The target is 8-oxo-dGTP diphosphatase from a candidate division Zixibacteria bacterium, a type of enzyme that hydrolyses oxidised guanine nucleotides.

Target sequence: MKVVAAAILINDGKIFIAKRKLFAEGPEKWEFPNGKMQLGETPEQCLQRAMQEEFRMNIHIGDLYGESSYEYGQGSIKLMAFRVNWEGGDIISSSHDDFKWVDIADLRSFYFAPADMPIVEKLIKEGNGN

Starting design, a 76-residue minibinder: SPLSPSERLFLIYDYLKRVLYPRYRRAKRAAAAASSSSSRRARRAEEAAYQYAQEIGDAEELYEEVLEEEEEEEEQ

This is the structural model for those sequences.
């Protein structure tokens, strides 16, 4: 099982999302910025490291927003999504082609990685006052 | 007999390239074509694209897992 820590970064009513693709022929795949948990890390430590390494962003990690489990073949992914605040740093990504600040209401128009989809649905549901 | 890691990687990639990616692109084009109507048709097309995206996600995660297993075996 892979454990992934993801950032729910909302600023001025818009949420930060990043794009990645595995093969050139594949679709542009969006995700919340994240890192894969290493041996001996807490999820918070993992996310701080990943945001610094992947995006050169300084963040403050807040509460756990939600969790998602995704099973494929003989493996699984557990995604732990934390509310975060961007405290500084330039946004530079070595593993993503692009990033966007988007309205939560528009998230459904983007192709998200499957593990992120339950979090996307939760954001949309809560953003509509439910 | 079980397939080698290289054979598994090829089969997964071939399925993505020949089947899943084209299906997803067709669904996305249908959604874009319907978006001006703001209709049930647009929503259905988006739902189809979402379903194919889940199948793509499954196959891509499996590909990465097999690749990681192959790299670990080569380091022995």
């Amino acid at each position: 099982m892979k454990v992934v820590a993801a950032a729910i970064l909302i600023n001025d009513g818009k949420i930060f999302i990043a794009k990645r693709k595995l093969f050139a022929e594949g679709p542009e795949k969006w995700e919340f910025p994240n890192g894969k948990m290493q041996l001996g890390e807490t999820p918070e430590q993992c996310l701080q490291r990943a945001m610094q390494e992947e995006f050169r962003m300084n963040i403050h990690i807040g509460d756990l927003y939600g969790e998602s489990s995704y099973e494929y073949g003989q493996g699984s992914i557990k995604l732990m999504a934390f509310r975060v605040n961007w405290e500084g740093g330039d946004i530079i990504s070595s593993s993503h082609d692009d990033f966007k600040w988007v309205d939560i209401a528009d998230l459904r128009s983007f192709y998200f990685a499957p593990a992120d989809m339950p979090i996307v649905e939760k954001l949309i549901k809560e953003g509509n006052g439910n | 007999s079980p397939l080698s890691p290289s054979e598994r990687l090829f089969l997964i990639y071939d399925y993505l390239k020949r089947v899943l990616y084209p299906r997803y692109r067709r669904a996305k084009r249908a959604a874009a074509a319907a978006s001006s109507s703001s209709s049930r048709r647009a929503r259905r097309a988006e739902e189809a694209a979402y379903q194919y995206a889940q199948e793509i996600g499954d196959a891509e995660e499996l590909y990465e897992e097999v690749l990681e297993e192959e790299e670990e075996e080569e380091e022995q």

The site on the target includes a loop running from L22 to E28, the basic residues K2, R20, K29 and K36, the strand residues Y70, Y72 and I77, and a stretch from Y111 to M117. The binder meets it with two helices. All structures and outcomes described here are computational predictions, judged at the interface, and none is measured. Each variant is built on, and compared with, the best design so far, called the incumbent.

## Variant 1: L62F

Binder L62, in helix 2, only grazes target Y72. The predicted effect of L62F on target engagement is negligible, and the starting design remains the incumbent. The phenylalanine brushes target Y72 and Q74, probably too lightly for its larger surface to matter.

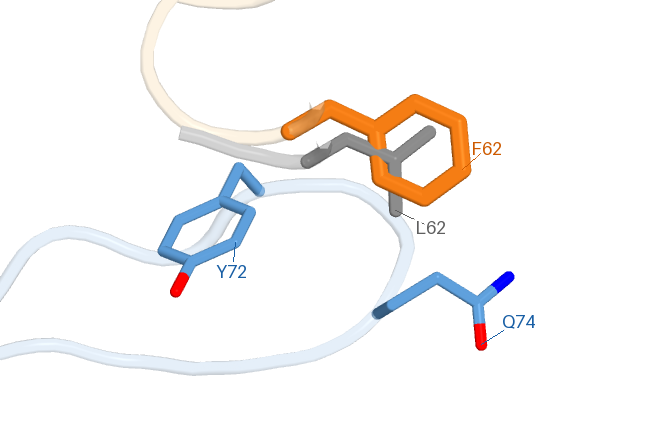
L62F beside target Y72 and Q74, with the old side chain in gray, the new one in orange and target residues in blue. Dashes in these pictures mark polar contacts in a single prediction; a bond that most other predictions lack is treated as absent in the text.

## Variant 2: Y13K

Binder Y13, in helix 1, lies against target F23 and E25 and hydrogen-bonds to the latter. In the Y13K variant, predicted recognition of the target is intact, and the incumbent stands. Lysine keeps only the F23 contact, which binder K17 now shares, suggesting that the tyrosine's hydrogen bond is dispensable.

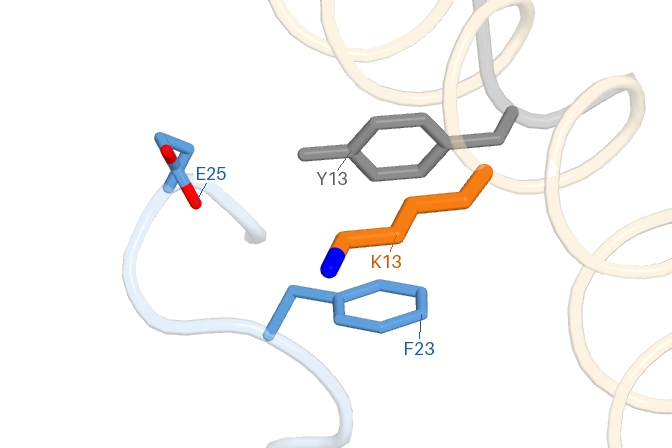
Y13K with target F23 and E25.

## Variant 3: Y24F/G57N

Binder Y24, in helix 1, rests on target P27 and Y111, while G57, in helix 2, hardly reaches target Y70, Y111 and P114. The Y24F/G57N variant shows improved predicted binding and becomes the incumbent. F24 keeps both contacts, and N57 hydrogen-bonds to target K29 and packs against K29 and P114. Filling the space beside the glycine plausibly outweighs a few contacts lost elsewhere, although neither swap is tested alone.

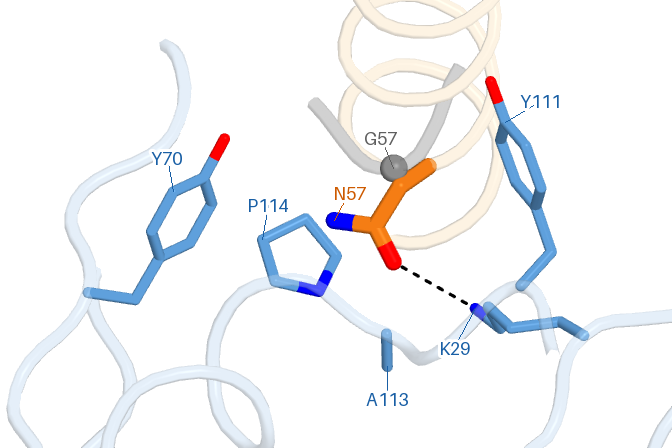
G57N with target K29, Y70, Y111, A113 and P114.

## Variant 4: E61M

Binder E61, in helix 2, forms salt bridges with target K2 and K29 and touches Y72. With E61M, modelled engagement is comparable to that of the incumbent, which is retained. Methionine gives up the salt bridges but lies against target Y72 and I77, so nonpolar contact may compensate for the lost charge pairing.

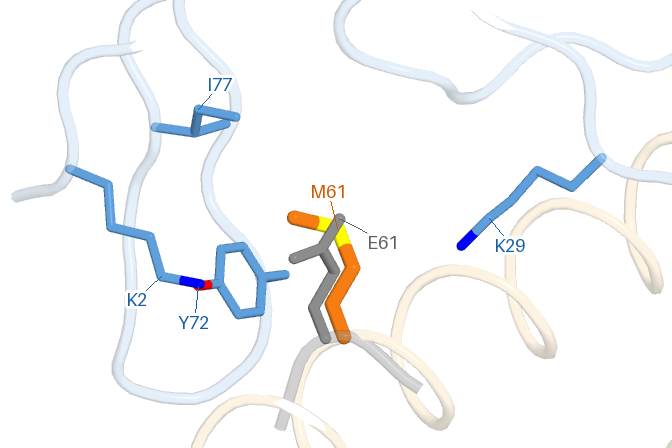
E61M with target K2, K29, Y72 and I77.

## Variant 5: Y13F/Y21L/E65L/E68W

In helix 1, binder Y13 contacts target F23 and E25, and Y21 spans target F23, E25, G26 and P27. In helix 2, E65 hydrogen-bonds to target Y72 and E68 pairs with target K36. In this variant, predicted recognition is poorer, and the swaps are dropped.

F13 keeps only target F23, and L21 only F23 and E25. L65 touches target Y72 and I77, and W68 touches K2, V4 and K36. The pose shifts, and binder R25 and N57 lose their hydrogen bonds. The added nonpolar surface apparently cannot replace the polar contacts and loop coverage, but no single swap can be blamed.

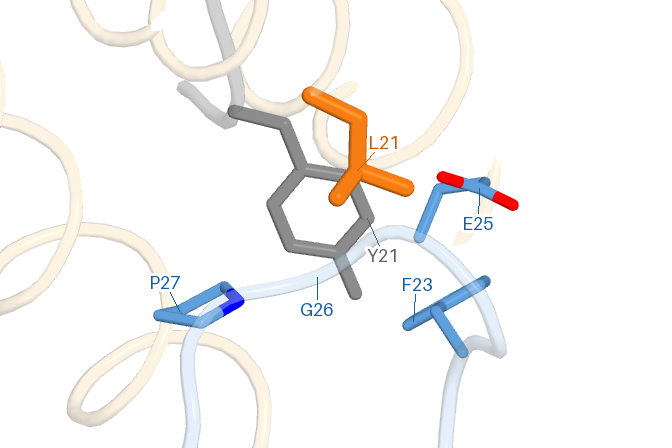
Y21L with target F23, E25, G26 and P27.

## Variant 6: D58L

Binder D58, in helix 2, hydrogen-bonds to target Y70 and packs against Y70 and Y72. The D58L variant shows reduced predicted binding and is set aside. Leucine touches both tyrosines and adds target P114, but its side chain cannot form a hydrogen bond. That bond seems to be worth more than the extra packing.

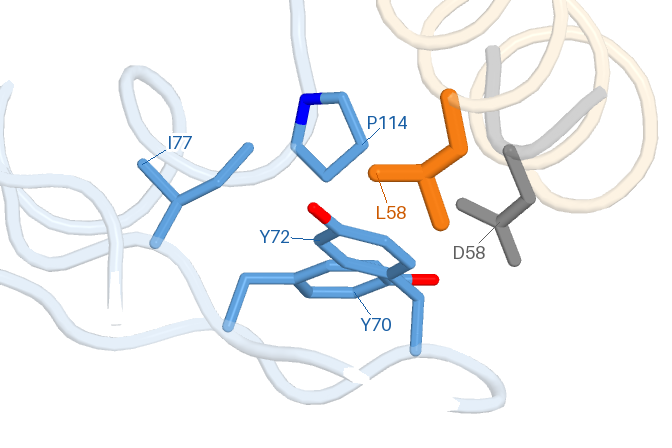
D58L with target Y70, Y72, I77 and P114.

## Variant 7: Y13V/D58N/L62P/E68F

Binder Y13 contacts target F23 and E25, D58 bonds to target Y70, L62 skims target Y72, and E68 pairs with target K36. Predicted engagement falls far below that of the incumbent, which stays. The complex cannot be modelled with confidence, so there are no new contacts to interpret. A proline within helix 2 is a plausible cause, since it lacks the backbone hydrogen that a helix needs, but the other swaps may contribute.

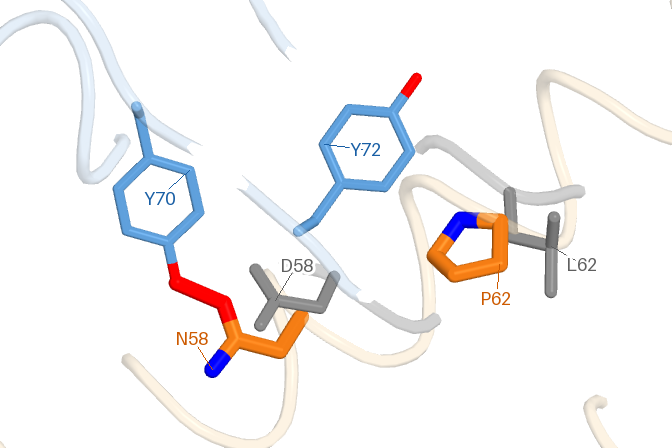
D58N/L62P with target Y70 and Y72.

## Variant 8: E60M

Binder E60, in helix 2, leans on target L22 and forms a salt bridge with target K29. In the E60M variant, predicted recognition is far poorer, and the glutamate is kept. No reliable pose emerges. Since this is a lone swap, it suggests that the charge pair with K29 helps to position the binder.

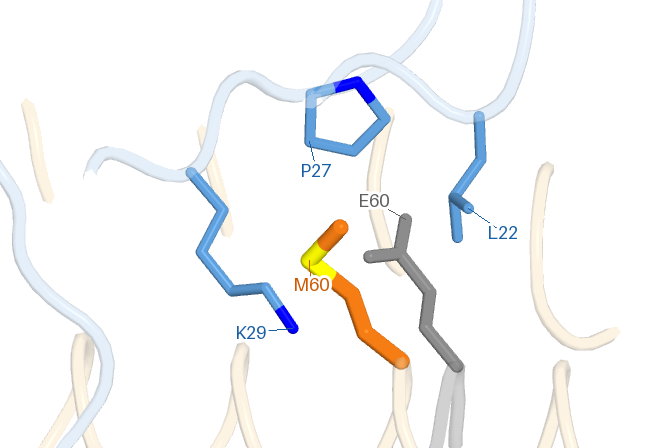
E60M with target L22, P27 and K29.

## Variant 9: E65D

Binder E65 hydrogen-bonds to target Y72. The E65D variant shows improved predicted binding and takes over as incumbent. Aspartate keeps that bond, packs against the same tyrosine and adds a salt bridge to target K2. Binder Y50, A53 and Q54 also gain contacts with target Y111, while F24 loses its own. The shorter side chain probably places the carboxylate where it can serve both K2 and Y72.

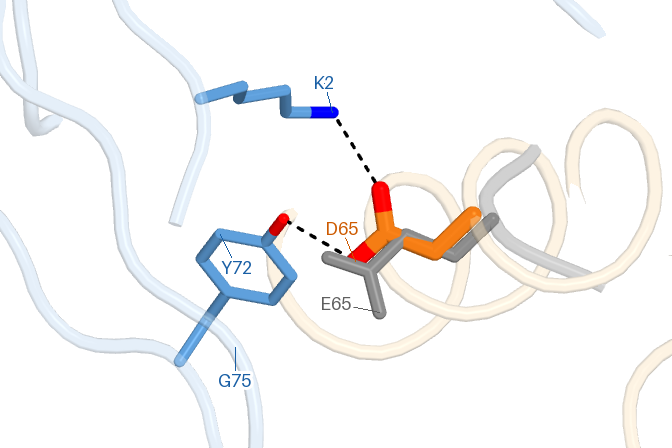
E65D with target K2, Y72 and G75.

## Variant 10: Y50W/N57Y/Y63F/D65Q

All four binder positions lie in helix 2. Y50 rests on target Y111, N57 contacts target K29 and P114, Y63 covers target L22 and F23, and D65 links target K2 and Y72. The predicted effect on engagement is a large reduction, and the incumbent holds.

W50 adds target M117, and F63 keeps its partners. Y57 spreads over target P27, K29, A113 and P114 and bonds to the E28 backbone instead of K29. Q65 keeps target Y72 but loses the K2 salt bridge, and binder A53 and Q54 lose their bonds to target Y111. These polar losses may together outweigh the broader contact.

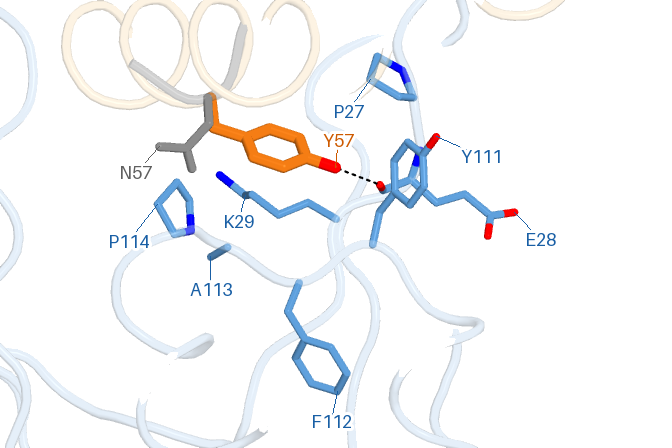
N57Y with target P27, E28, K29, Y111, F112, A113 and P114.

## Variant 11: F24Y/Q54T

Binder F24 touches target P27, while Q54, in helix 2, hydrogen-bonds to target Y111 and touches P114. In the F24Y/Q54T variant, predicted recognition is intact, and the incumbent is unchanged. Y24 still meets P27, and T54 leaves P114 but bonds to Y111, with an added backbone hydrogen bond. The restored hydroxyl at position 24 finds no target partner, which suggests that the ring is the useful part.

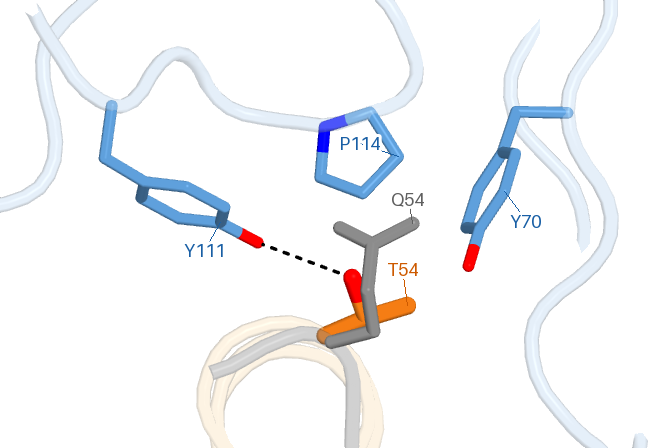
Q54T with target Y70, Y111 and P114.

## Variant 12: Y13E/E47A/A53F/Q54L

Binder Y13 contacts target F23 and E25, and E47, in helix 2, has no stable partner on the target. A53 and Q54 both hydrogen-bond to target Y111, A53 through its backbone, and Q54 also touches P114. This variant shows improved predicted binding, and all four swaps pass into the incumbent.

F53 packs against target P27, K29, Y111 and F112. L54 retains target P114, E13 retains only F23, and A47 makes no lasting contact. Positions 53 and 54 lose their bonds to target Y111, but binder K28 gains one and F24 returns to that ring. A phenyl group filling space that alanine left open is the likeliest explanation, though its contribution is not isolated.

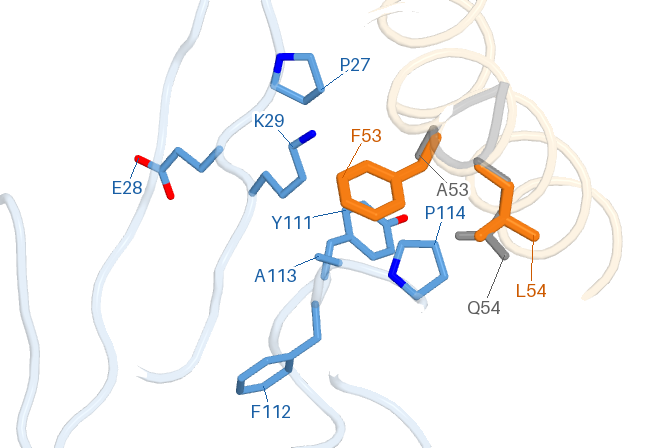
A53F/Q54L with target P27, E28, K29, Y111, F112, A113 and P114.

## Variant 13: F10A/E61M

Binder F10 makes no persistent target contact, while E61 now pairs with target K2 and R20 and touches Y72 and I77. Modelled engagement with F10A/E61M is comparable to the incumbent's, and neither swap is adopted. A10 also stays clear of the target. M61 lies against target Y70, Y72 and I77, and binder E68 picks up K2, perhaps offsetting the lost salt bridges.

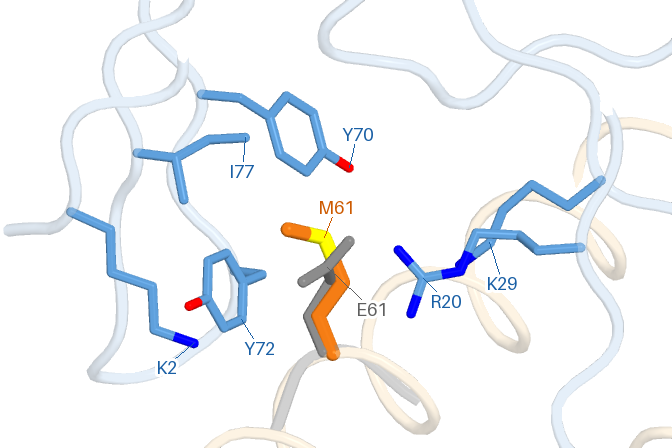
E61M with target K2, R20, K29, Y70, Y72 and I77.

## Variant 14: E13Y/F53A/N57G/D65E

These swaps restore four starting residues. Binder E13 touches target F23, F53 sits among target P27, K29, Y111 and F112, N57 contacts target K29 and P114, and D65 links target K2 and Y72. In this variant, predicted recognition is far poorer, and the incumbent remains.

Y13 regains target E25, but A53 reaches only Y111, G57 makes almost no contact, and E65 keeps just its bond to Y72. Binder K28 and E46 also lose their bonds to target Y111. The result is consistent with positions 53, 57 and 65 mattering as a group.

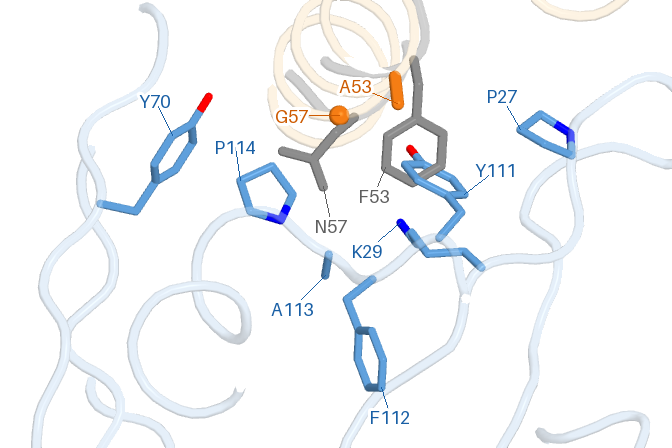
F53A/N57G with target P27, K29, Y70, Y111, F112, A113 and P114.

## Variant 15: L16R/D58E

Binder L16, in helix 1, rests on target F23, and D58 bonds to target Y70 while packing against Y70 and Y72. The L16R/D58E variant shows reduced predicted binding and is discarded. R16 still touches F23, but binder K17 and Y21 no longer do. E58 keeps Y72 and exchanges Y70 for a bond to the backbone of target G73. Losing the Y70 bond echoes D58L, although the disturbance around F23 may share responsibility.

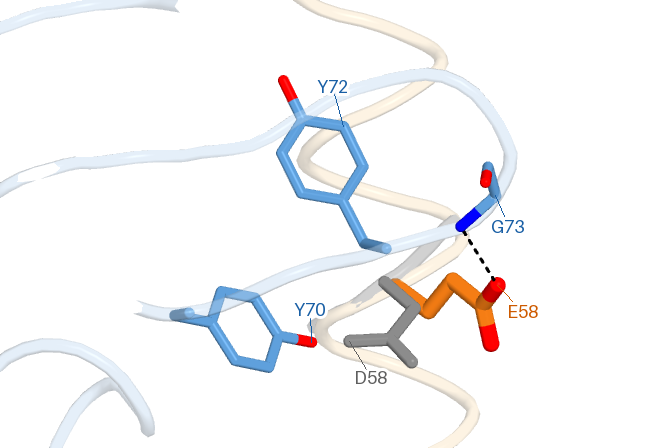
D58E with target Y70, Y72 and G73.

## Variant 16: E61M

Here E61M is made alone on the current incumbent, where the glutamate pairs with target K2 and R20 and touches Y72 and I77. Predicted engagement is comparable, and E61 stays. Methionine again meets target Y70, Y72 and I77 while binder E68 takes up K2, so the two chemistries appear roughly interchangeable here.

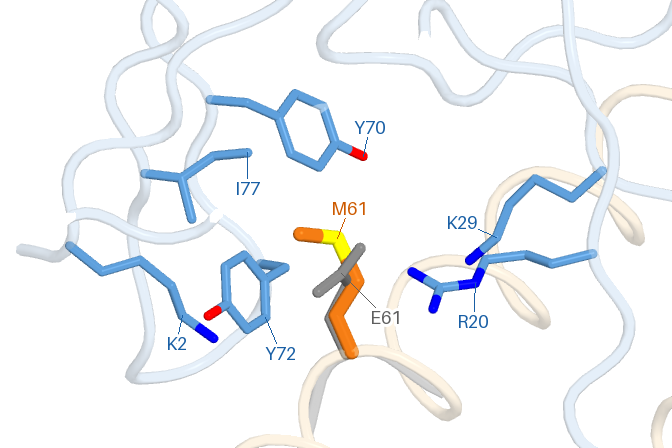
E61M alone with target K2, R20, K29, Y70, Y72 and I77.

## The final design and the target's preferences

The best design overall is variant 12, which differs from the start by Y13E/Y24F/E47A/A53F/Q54L/G57N/E65D. Its interface is confidently modelled, and it is predicted to bind far better than the starting design.

Final sequence: SPLSPSERLFLIEDYLKRVLYPRFRRAKRAAAAASSSSSRRARRAEAAAYQYFLEINDAEELYEDVLEEEEEEEEQ

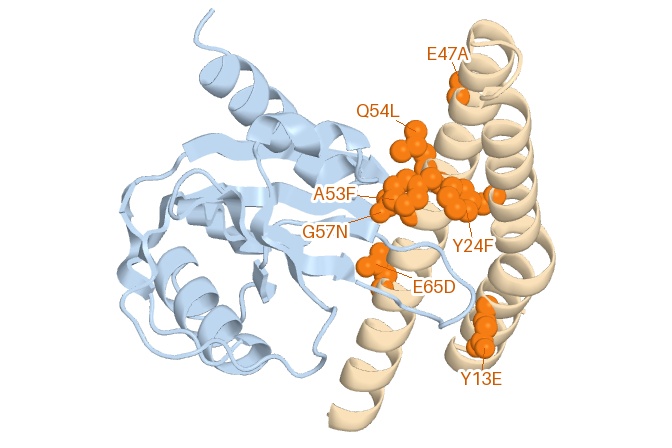
The whole final complex, with the target in pale blue, the binder in pale orange and side chains that differ from the start as orange spheres.

The predictions favor well-placed acidic residues on binder helix 2, and single swaps support three of them: glutamate at 60 for target K29, aspartate at 58 for target Y70, and aspartate at 65 for target K2 and Y72. On evidence from combined swaps, they also favor phenylalanine at 53, among target P27, K29, Y111 and F112, and asparagine at 57, against target K29 and P114. Helix 1 covers the target loop from F23 to P27, with aromatic rings at binder positions 21 and 24 in every improved design.

Binder positions 13, 54, 61 and 62 accept more than one kind of side chain. The predictions argue against hydrophobic replacements at 58 or 60 and, less directly, against proline within helix 2, shrinking 53 and 57, or trading several polar contacts for bulk at once.